Mutating a minibinder against bacteriohemerythrin

The target is bacteriohemerythrin from Anaerolineae.

Target sequence: MITWDDSMTTGVAEIDAQHKELIERYNAFAETLYSHTFMTLEAGELLDFLQFYAVWHFEREEECFHKYECPVAAANKEAHAEFIHKFGQFYEQWQTQGMKPELIRQTFAELGVWIANHIRKIDTELYPCYVAHSQQ

Starting binder sequence: REEEMEELMRLMREAFEALRAYRADPTPETRRRLESAFEAFREKAVRLYGSEFGSALQRVFRRLMQ

A model of the two together, with the target as the first chain:
Amino acid sequence: MITWDDSMTTGVAEIDAQHKELIERYNAFAETLYSHTFMTLEAGELLDFLQFYAVWHFEREEECFHKYECPVAAANKEAHAEFIHKFGQFYEQWQTQGMKPELIRQTFAELGVWIANHIRKIDTELYPCYVAHSQQ
Amino acid sequence: REEEMEELMRLMREAFEALRAYRADPTPETRRRLESAFEAFREKAVRLYGSEFGSALQRVFRRLMQ
């Protein structure tokens, strides 16, 4: 589970709303781990939507970093590609059904830690870029 | 809201079921069913996430129909 707090606020309203939604989509699948329903078709649909939403959100965010000429734009894009790769690895492991429940829980939790850290460390760089760009 | 997300997930399920049916038997009727199911899913998604999200769904859908 990821809990939103003010350290995740970028100051760019569209991005902040998308981050809150991404967290809610992550938590929806995480809930299936607590209720032991993570191998159902419904849980798989939650993962499919989470993946699509994450990819879409990353593309929107990358466009913002590019538009505002942020110095970390390339690093942000590489970080997003790494997450998508790691998510794909998790998805394949989830599909095998031979993966131990504890390993599934731990591996998915690591994706959540990544999301929270990425938002706090990289995405919060967006607002200074936005301000500097709008003053030109 | 939770209820809106449940409806969205149901519409997504129906759209992908229709896609599998189209791929298994590509006829004008399976195509029409797929287009109708996807449009219902896309319209709901646009209401929740906006028109750019709906456009992204449309692009993915066109590739999947290949």

All structures and binding changes described here are computational predictions, not experimental observations.

Step 1 mutates Phe16 to Leu in the binder's first helix, where the phenylalanine makes no stable contact with the target. Predicted affinity turns out about unchanged. Leu16 rests against target Asp48, and other contacts shift: binder Phe41 reaches target Phe52, for example, while binder Met5 leaves target Arg25. These changes seem to bring little net benefit, and the starting design remains the current lead.

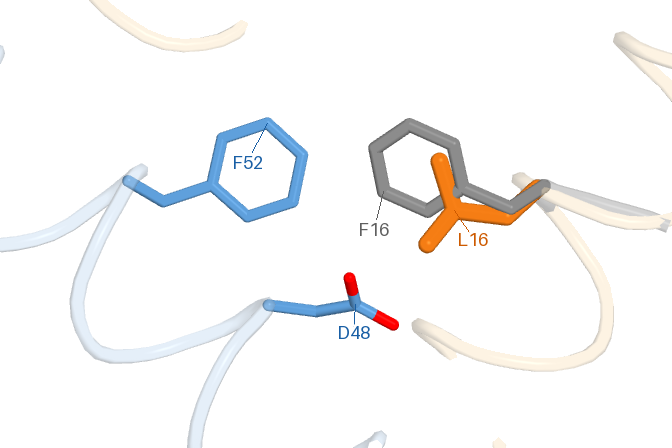
Phe16 to Leu near target Asp48 and Phe52, with the old binder laid onto the new pose, the old side chain gray, the new one orange and target residues blue. In every panel, a dashed line is a polar contact in that particular model; the text follows the consensus of the predictions, so the two can differ.

Step 2 changes Phe53 to Tyr in the binder's third helix. The original ring nestles among target Phe49, Phe52, Tyr53 and Trp56. For binding, the mutation is predicted to be detrimental. The variant has no reliable placement on the target, but a plausible cause is the cost of burying a hydroxyl among aromatic rings.

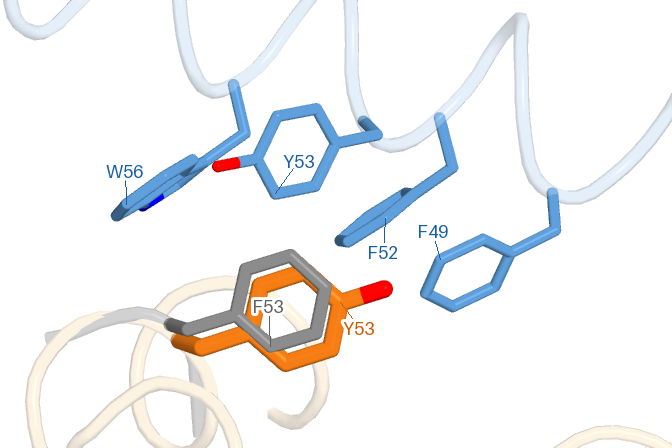
Phe53 to Tyr, overlaid on the earlier pose, with target Phe49, Phe52, Tyr53 and Trp56.

Step 3 takes Tyr49 to Met in the binder's second helix. The tyrosine hydrogen bonds to target Glu21 and lies against target Phe49 and Tyr53. If this mutation goes ahead, the current lead is expected to remain the better binder. No trustworthy bound structure emerges. Methionine is hydrophobic but has neither the ring nor the hydroxyl, and either loss could matter.

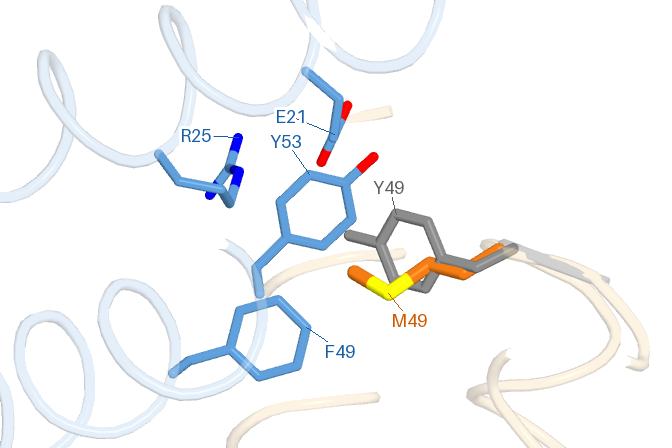
Tyr49 to Met, overlaid on the earlier pose, with target Glu21, Arg25, Phe49 and Tyr53.

Step 4 mutates binder Phe53 to Met, replacing the ring that sits in the target's aromatic patch. Computed affinity comes out lower, and the binding geometry is uncertain. Taken with the tyrosine result, this suggests that the site prefers a side chain that is both aromatic and nonpolar. Phe53 stays.

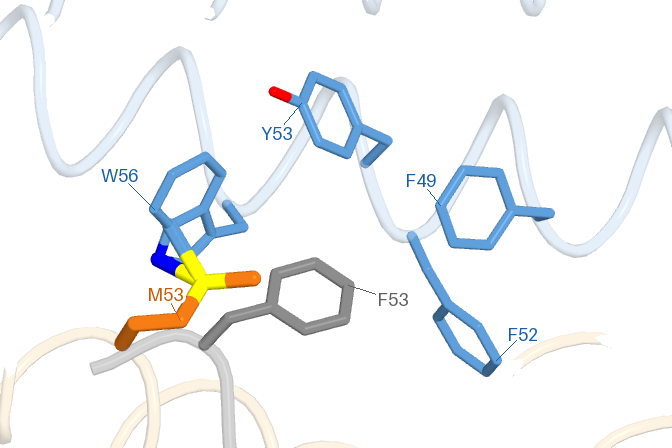
Phe53 to Met among target Phe49, Phe52, Tyr53 and Trp56.

Step 5 changes Glu52 to Ser in the binder's third helix. The glutamate forms a salt bridge with target Arg60 but also lies near the like charge of target Glu14. The modelled effect on binding is neutral. Ser52 hydrogen bonds to target Trp56, which, along with relief from repulsion, may offset the lost bridge. The mutation is not kept.

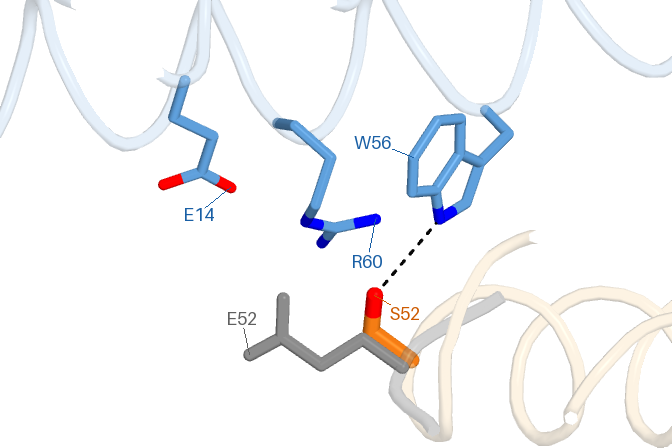
Glu52 to Ser with target Glu14, Trp56 and Arg60.

Step 6 takes binder Tyr49 to Leu, at the position touching target Glu21, Phe49 and Tyr53. Set against this variant, the current lead is predicted to be the stronger binder. The variant's contacts cannot be assigned with confidence. Leucine, like methionine, offers only nonpolar bulk, which appears insufficient here.

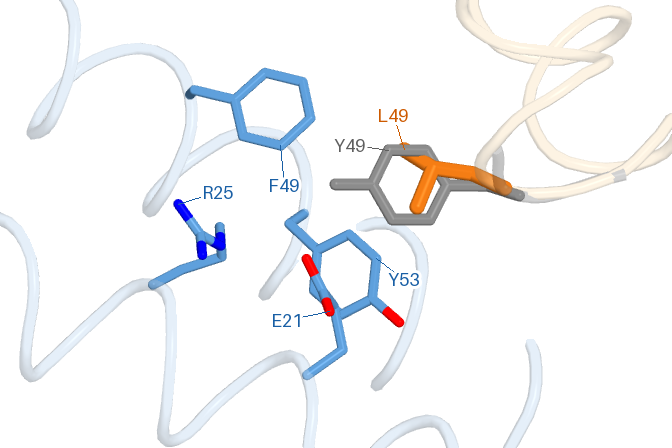
Tyr49 to Leu, overlaid on the earlier pose, with target Glu21, Arg25, Phe49 and Tyr53.

Step 7 mutates Leu64 to Ala near the end of the binder's third helix, where the leucine has no consistent contact with the target. Predicted affinity turns out higher. Ala64 has no such contact either, so the interface does not explain the gain. An indirect effect on how the binder's helices settle is possible. This variant becomes the current lead.

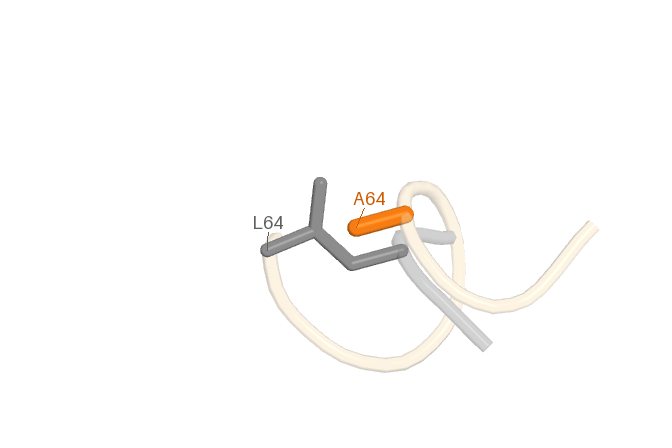
Leu64 to Ala, with no target residue near enough to draw.

Step 8 changes Arg13 to Leu in the binder's first helix. The arginine lies against target Glu45 and forms a salt bridge with it. For binding, the mutation is computed to be strongly detrimental, and it leaves no dependable pose. The likely reason is that leucine cannot supply a positive partner for the carboxylate. Arg13 stays.

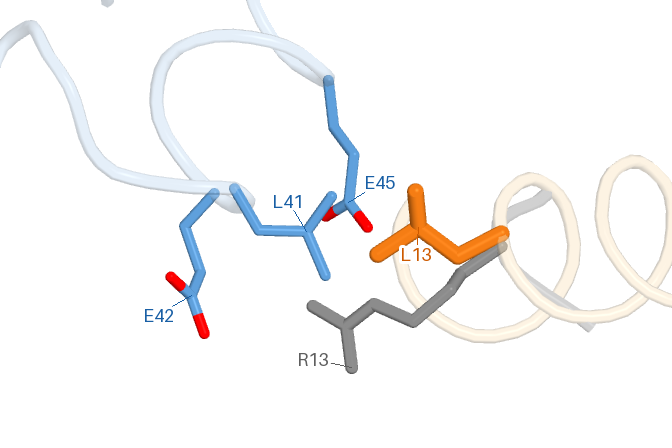
Arg13 to Leu, overlaid on the earlier pose, with target Leu41, Glu42 and Glu45.

Step 9 takes binder Tyr49 to Trp, replacing the side chain that links target Glu21 with target Phe49 and Tyr53. If the swap is made, the current lead is expected to be the better binder by far. How the variant would sit is unclear. Aromatic character alone seems inadequate, perhaps because the larger indole fits poorly and cannot put its hydrogen bond donor where the hydroxyl was.

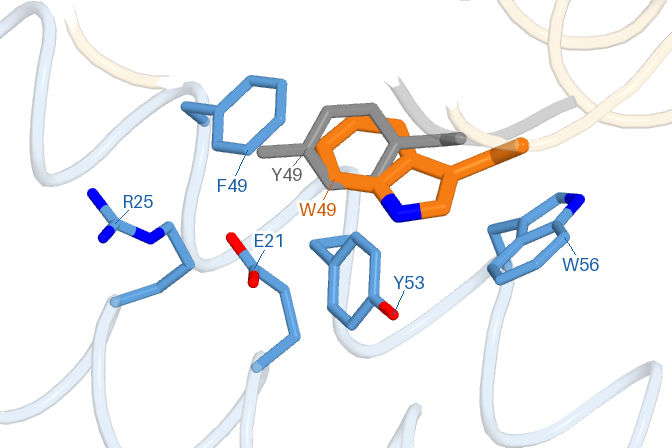
Tyr49 to Trp with target Glu21, Arg25, Phe49, Tyr53 and Trp56.

Step 10 mutates Met12 to Arg in the binder's first helix, where the methionine presses against target Glu45 and Phe49. Modelled affinity ends up much lower, with no convincing bound arrangement. Although acidic target residues are close by, this position probably needs nonpolar packing, and partly burying a charge would be costly. Met12 stays.

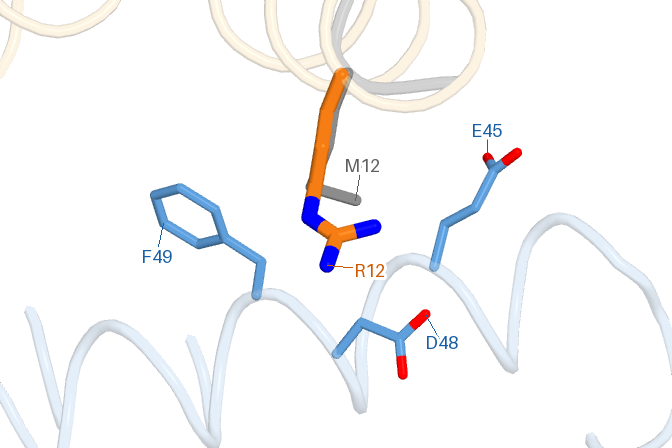
Met12 to Arg, overlaid on the earlier pose, with target Glu45, Asp48 and Phe49.

Step 11 changes Ala56 to Phe in the binder's third helix. The alanine only grazes target Phe52 and Trp56. For binding, the mutation is predicted to be beneficial. The new ring lies across target Phe52, Val55, Trp56 and Glu59, probably covering surface that a methyl group leaves open. Binder Met12 and Phe16 now reach target Phe52, while binder Phe53 loses touch with it, and binder Arg59 gains a salt bridge to target Glu59. The variant becomes the current lead, carrying both Ala64 and Phe56.

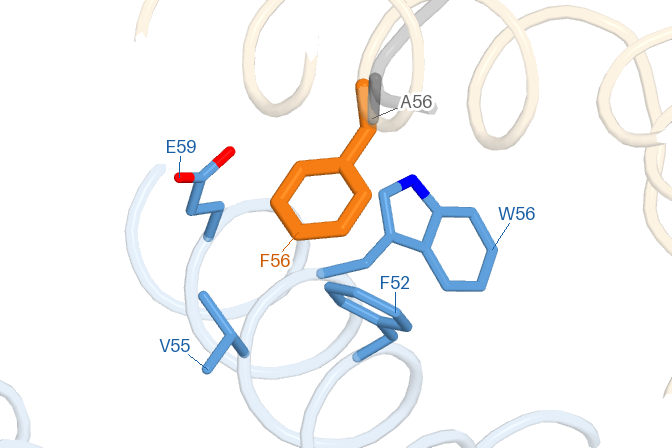
Ala56 to Phe with target Phe52, Val55, Trp56 and Glu59.

Step 12 takes binder Tyr49 to Asp, replacing the hydrogen bond partner of target Glu21. With this mutation in place, the design is predicted to fall far behind the current lead. No reliable pose is found. Aspartate presumably gives up the packing against target Phe49 and Tyr53, and its negative charge may also repel that glutamate.

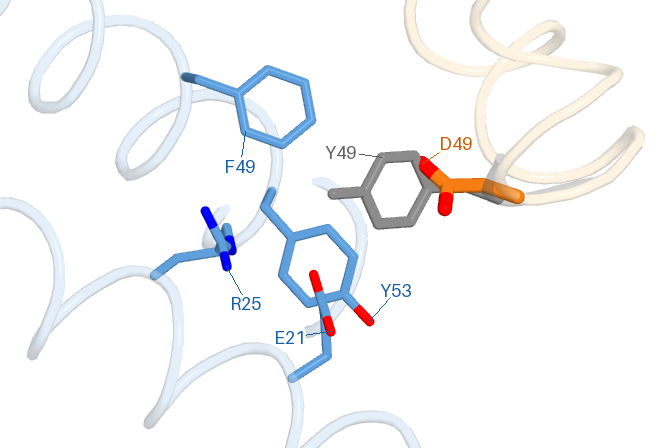
Tyr49 to Asp, overlaid on the earlier pose, with target Glu21, Arg25, Phe49 and Tyr53.

Step 13 mutates binder Phe16 to Leu, as in step 1. In the current lead, the phenylalanine touches target Phe52. Predicted affinity turns out much higher. Leu16 contacts target Asp48 and Phe52, and binder Phe53 regains its contact with target Phe52. One reading is that, with binder Phe56 present, the smaller leucine lets the side chains fit together around that target ring. The background differs from step 1 at binder position 64 as well, so the dependence on Phe56 is not isolated. Leu16 joins the current lead.

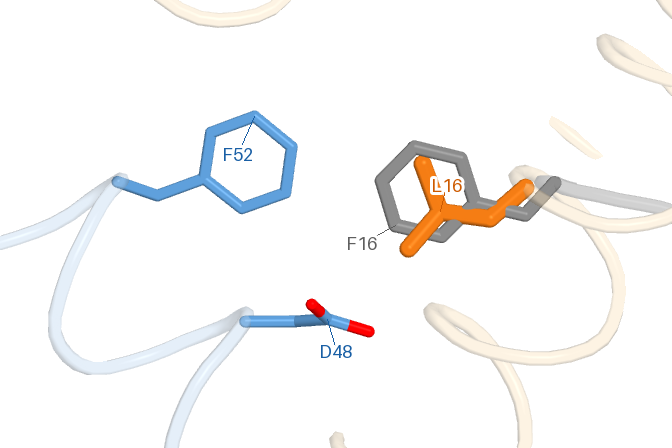
Phe16 to Leu with target Asp48 and Phe52.

Step 14 changes binder Arg13 to Glu, at the salt bridge with target Glu45. The computed effect on binding is strongly detrimental. Glu13 still touches target Glu45, but the bridge is gone and like charges now meet. Since leucine also does poorly here, loss of the positive charge is the likeliest shared cause. Arg13 is retained.

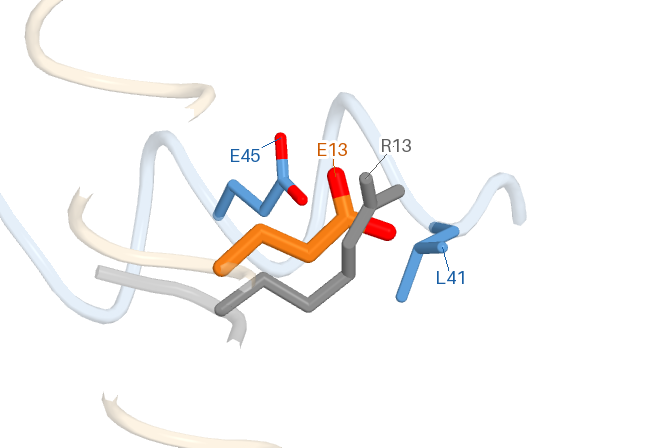
Arg13 to Glu with target Leu41 and Glu45.

Step 15 takes Ser55 to Glu in the binder's third helix, where the serine makes no lasting contact with the target. If this mutation goes ahead, the current lead is expected to be roughly matched as a binder. Glu55 does not engage the target either, which probably explains why the added charge is tolerated. The current lead keeps Ser55.

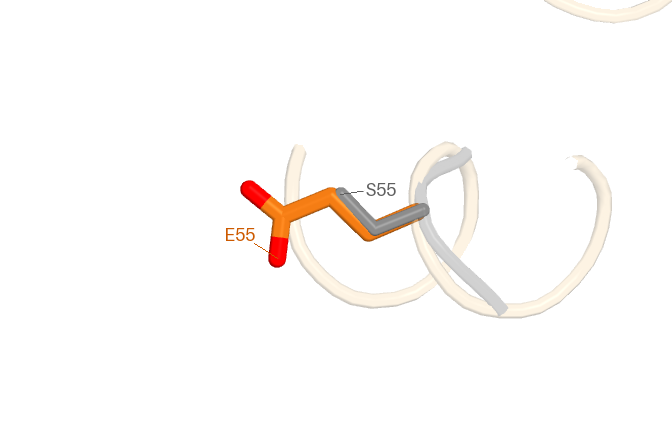
Ser55 to Glu, with no target residue near enough to draw.

Step 16 mutates binder Tyr49 to Asn, at its contact with target Glu21, Phe49 and Tyr53. Computed affinity comes out much lower, and the variant cannot be placed with confidence. Asparagine can donate a hydrogen bond, but it is probably too short to reproduce the tyrosine's reach, and it has no ring for packing. Tyr49 stays.

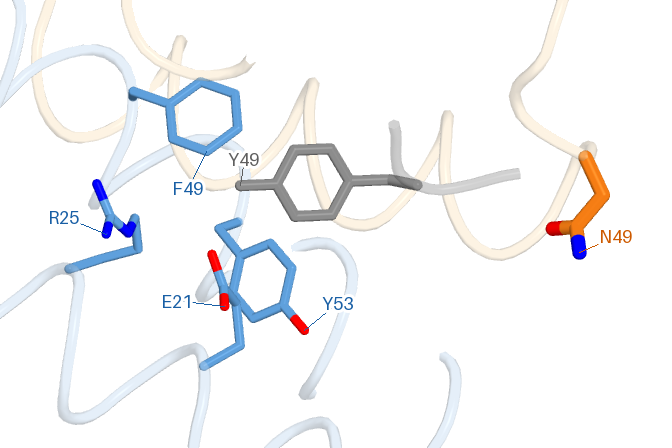
Tyr49 to Asn, overlaid on the earlier pose, with target Glu21, Arg25, Phe49 and Tyr53.

Step 17 changes binder Leu16 to Ser. The leucine sits against target Asp48 and Phe52. For binding, the mutation is predicted to be detrimental. Ser16 holds neither contact, which suggests that it is too small and polar to fill this space. The mutation is dropped.

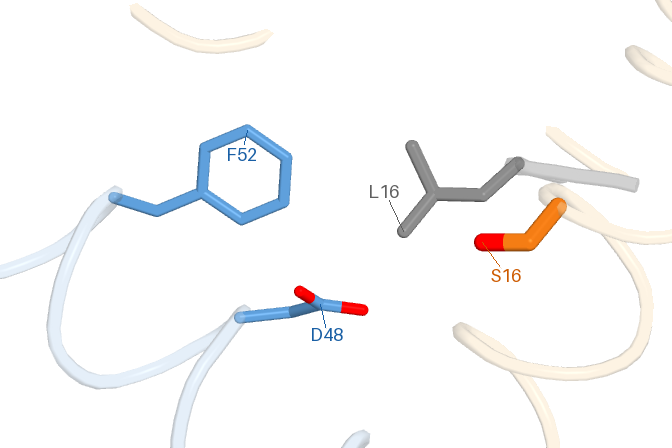
Leu16 to Ser with target Asp48 and Phe52.

The best design overall is the one from step 13, which carries Phe16 to Leu, Ala56 to Phe and Leu64 to Ala. It is predicted to bind far better than the starting design, and its interface is modelled with confidence.

Final binder sequence: REEEMEELMRLMREALEALRAYRADPTPETRRRLESAFEAFREKAVRLYGSEFGSFLQRVFRRAMQ

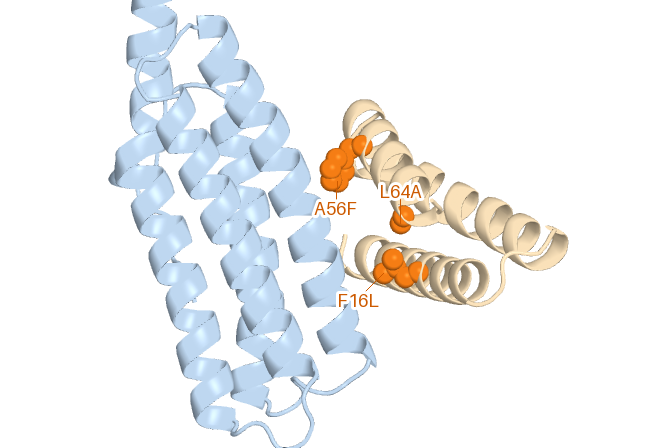
The whole final complex, with the target pale blue, the binder pale orange and the side chains that differ from the start as orange spheres.

The predictions favor a binder that covers the target's aromatic patch of Phe49, Phe52, Tyr53 and Trp56 with well-fitted nonpolar side chains. On the binder, that means phenylalanine at 53 over tyrosine or methionine, phenylalanine at 56 over alanine, and methionine at 12 over arginine. Binder position 16 does best with leucine, although its advantage over phenylalanine appears only in the design that already has Phe56 and Ala64, so a neutral mutation can be worth trying again after other changes. Binder Leu8, Met9 and Leu57 also touch the patch but are untested.

Around that core, the predictions favor specific polar partners. Binder Tyr49 combines ring packing with a hydrogen bond to target Glu21, and Met, Leu, Trp, Asp and Asn all fall short of it. Binder Arg13 supplies a positive charge opposite target Glu45. Binder positions 52 and 55 tolerate the mutations tried, and alanine is favored at 64 for reasons the contacts do not reveal. The changes to avoid, by these predictions, are adding polarity or charge to the nonpolar core, replacing binder Tyr49, and removing or reversing the charge of binder Arg13.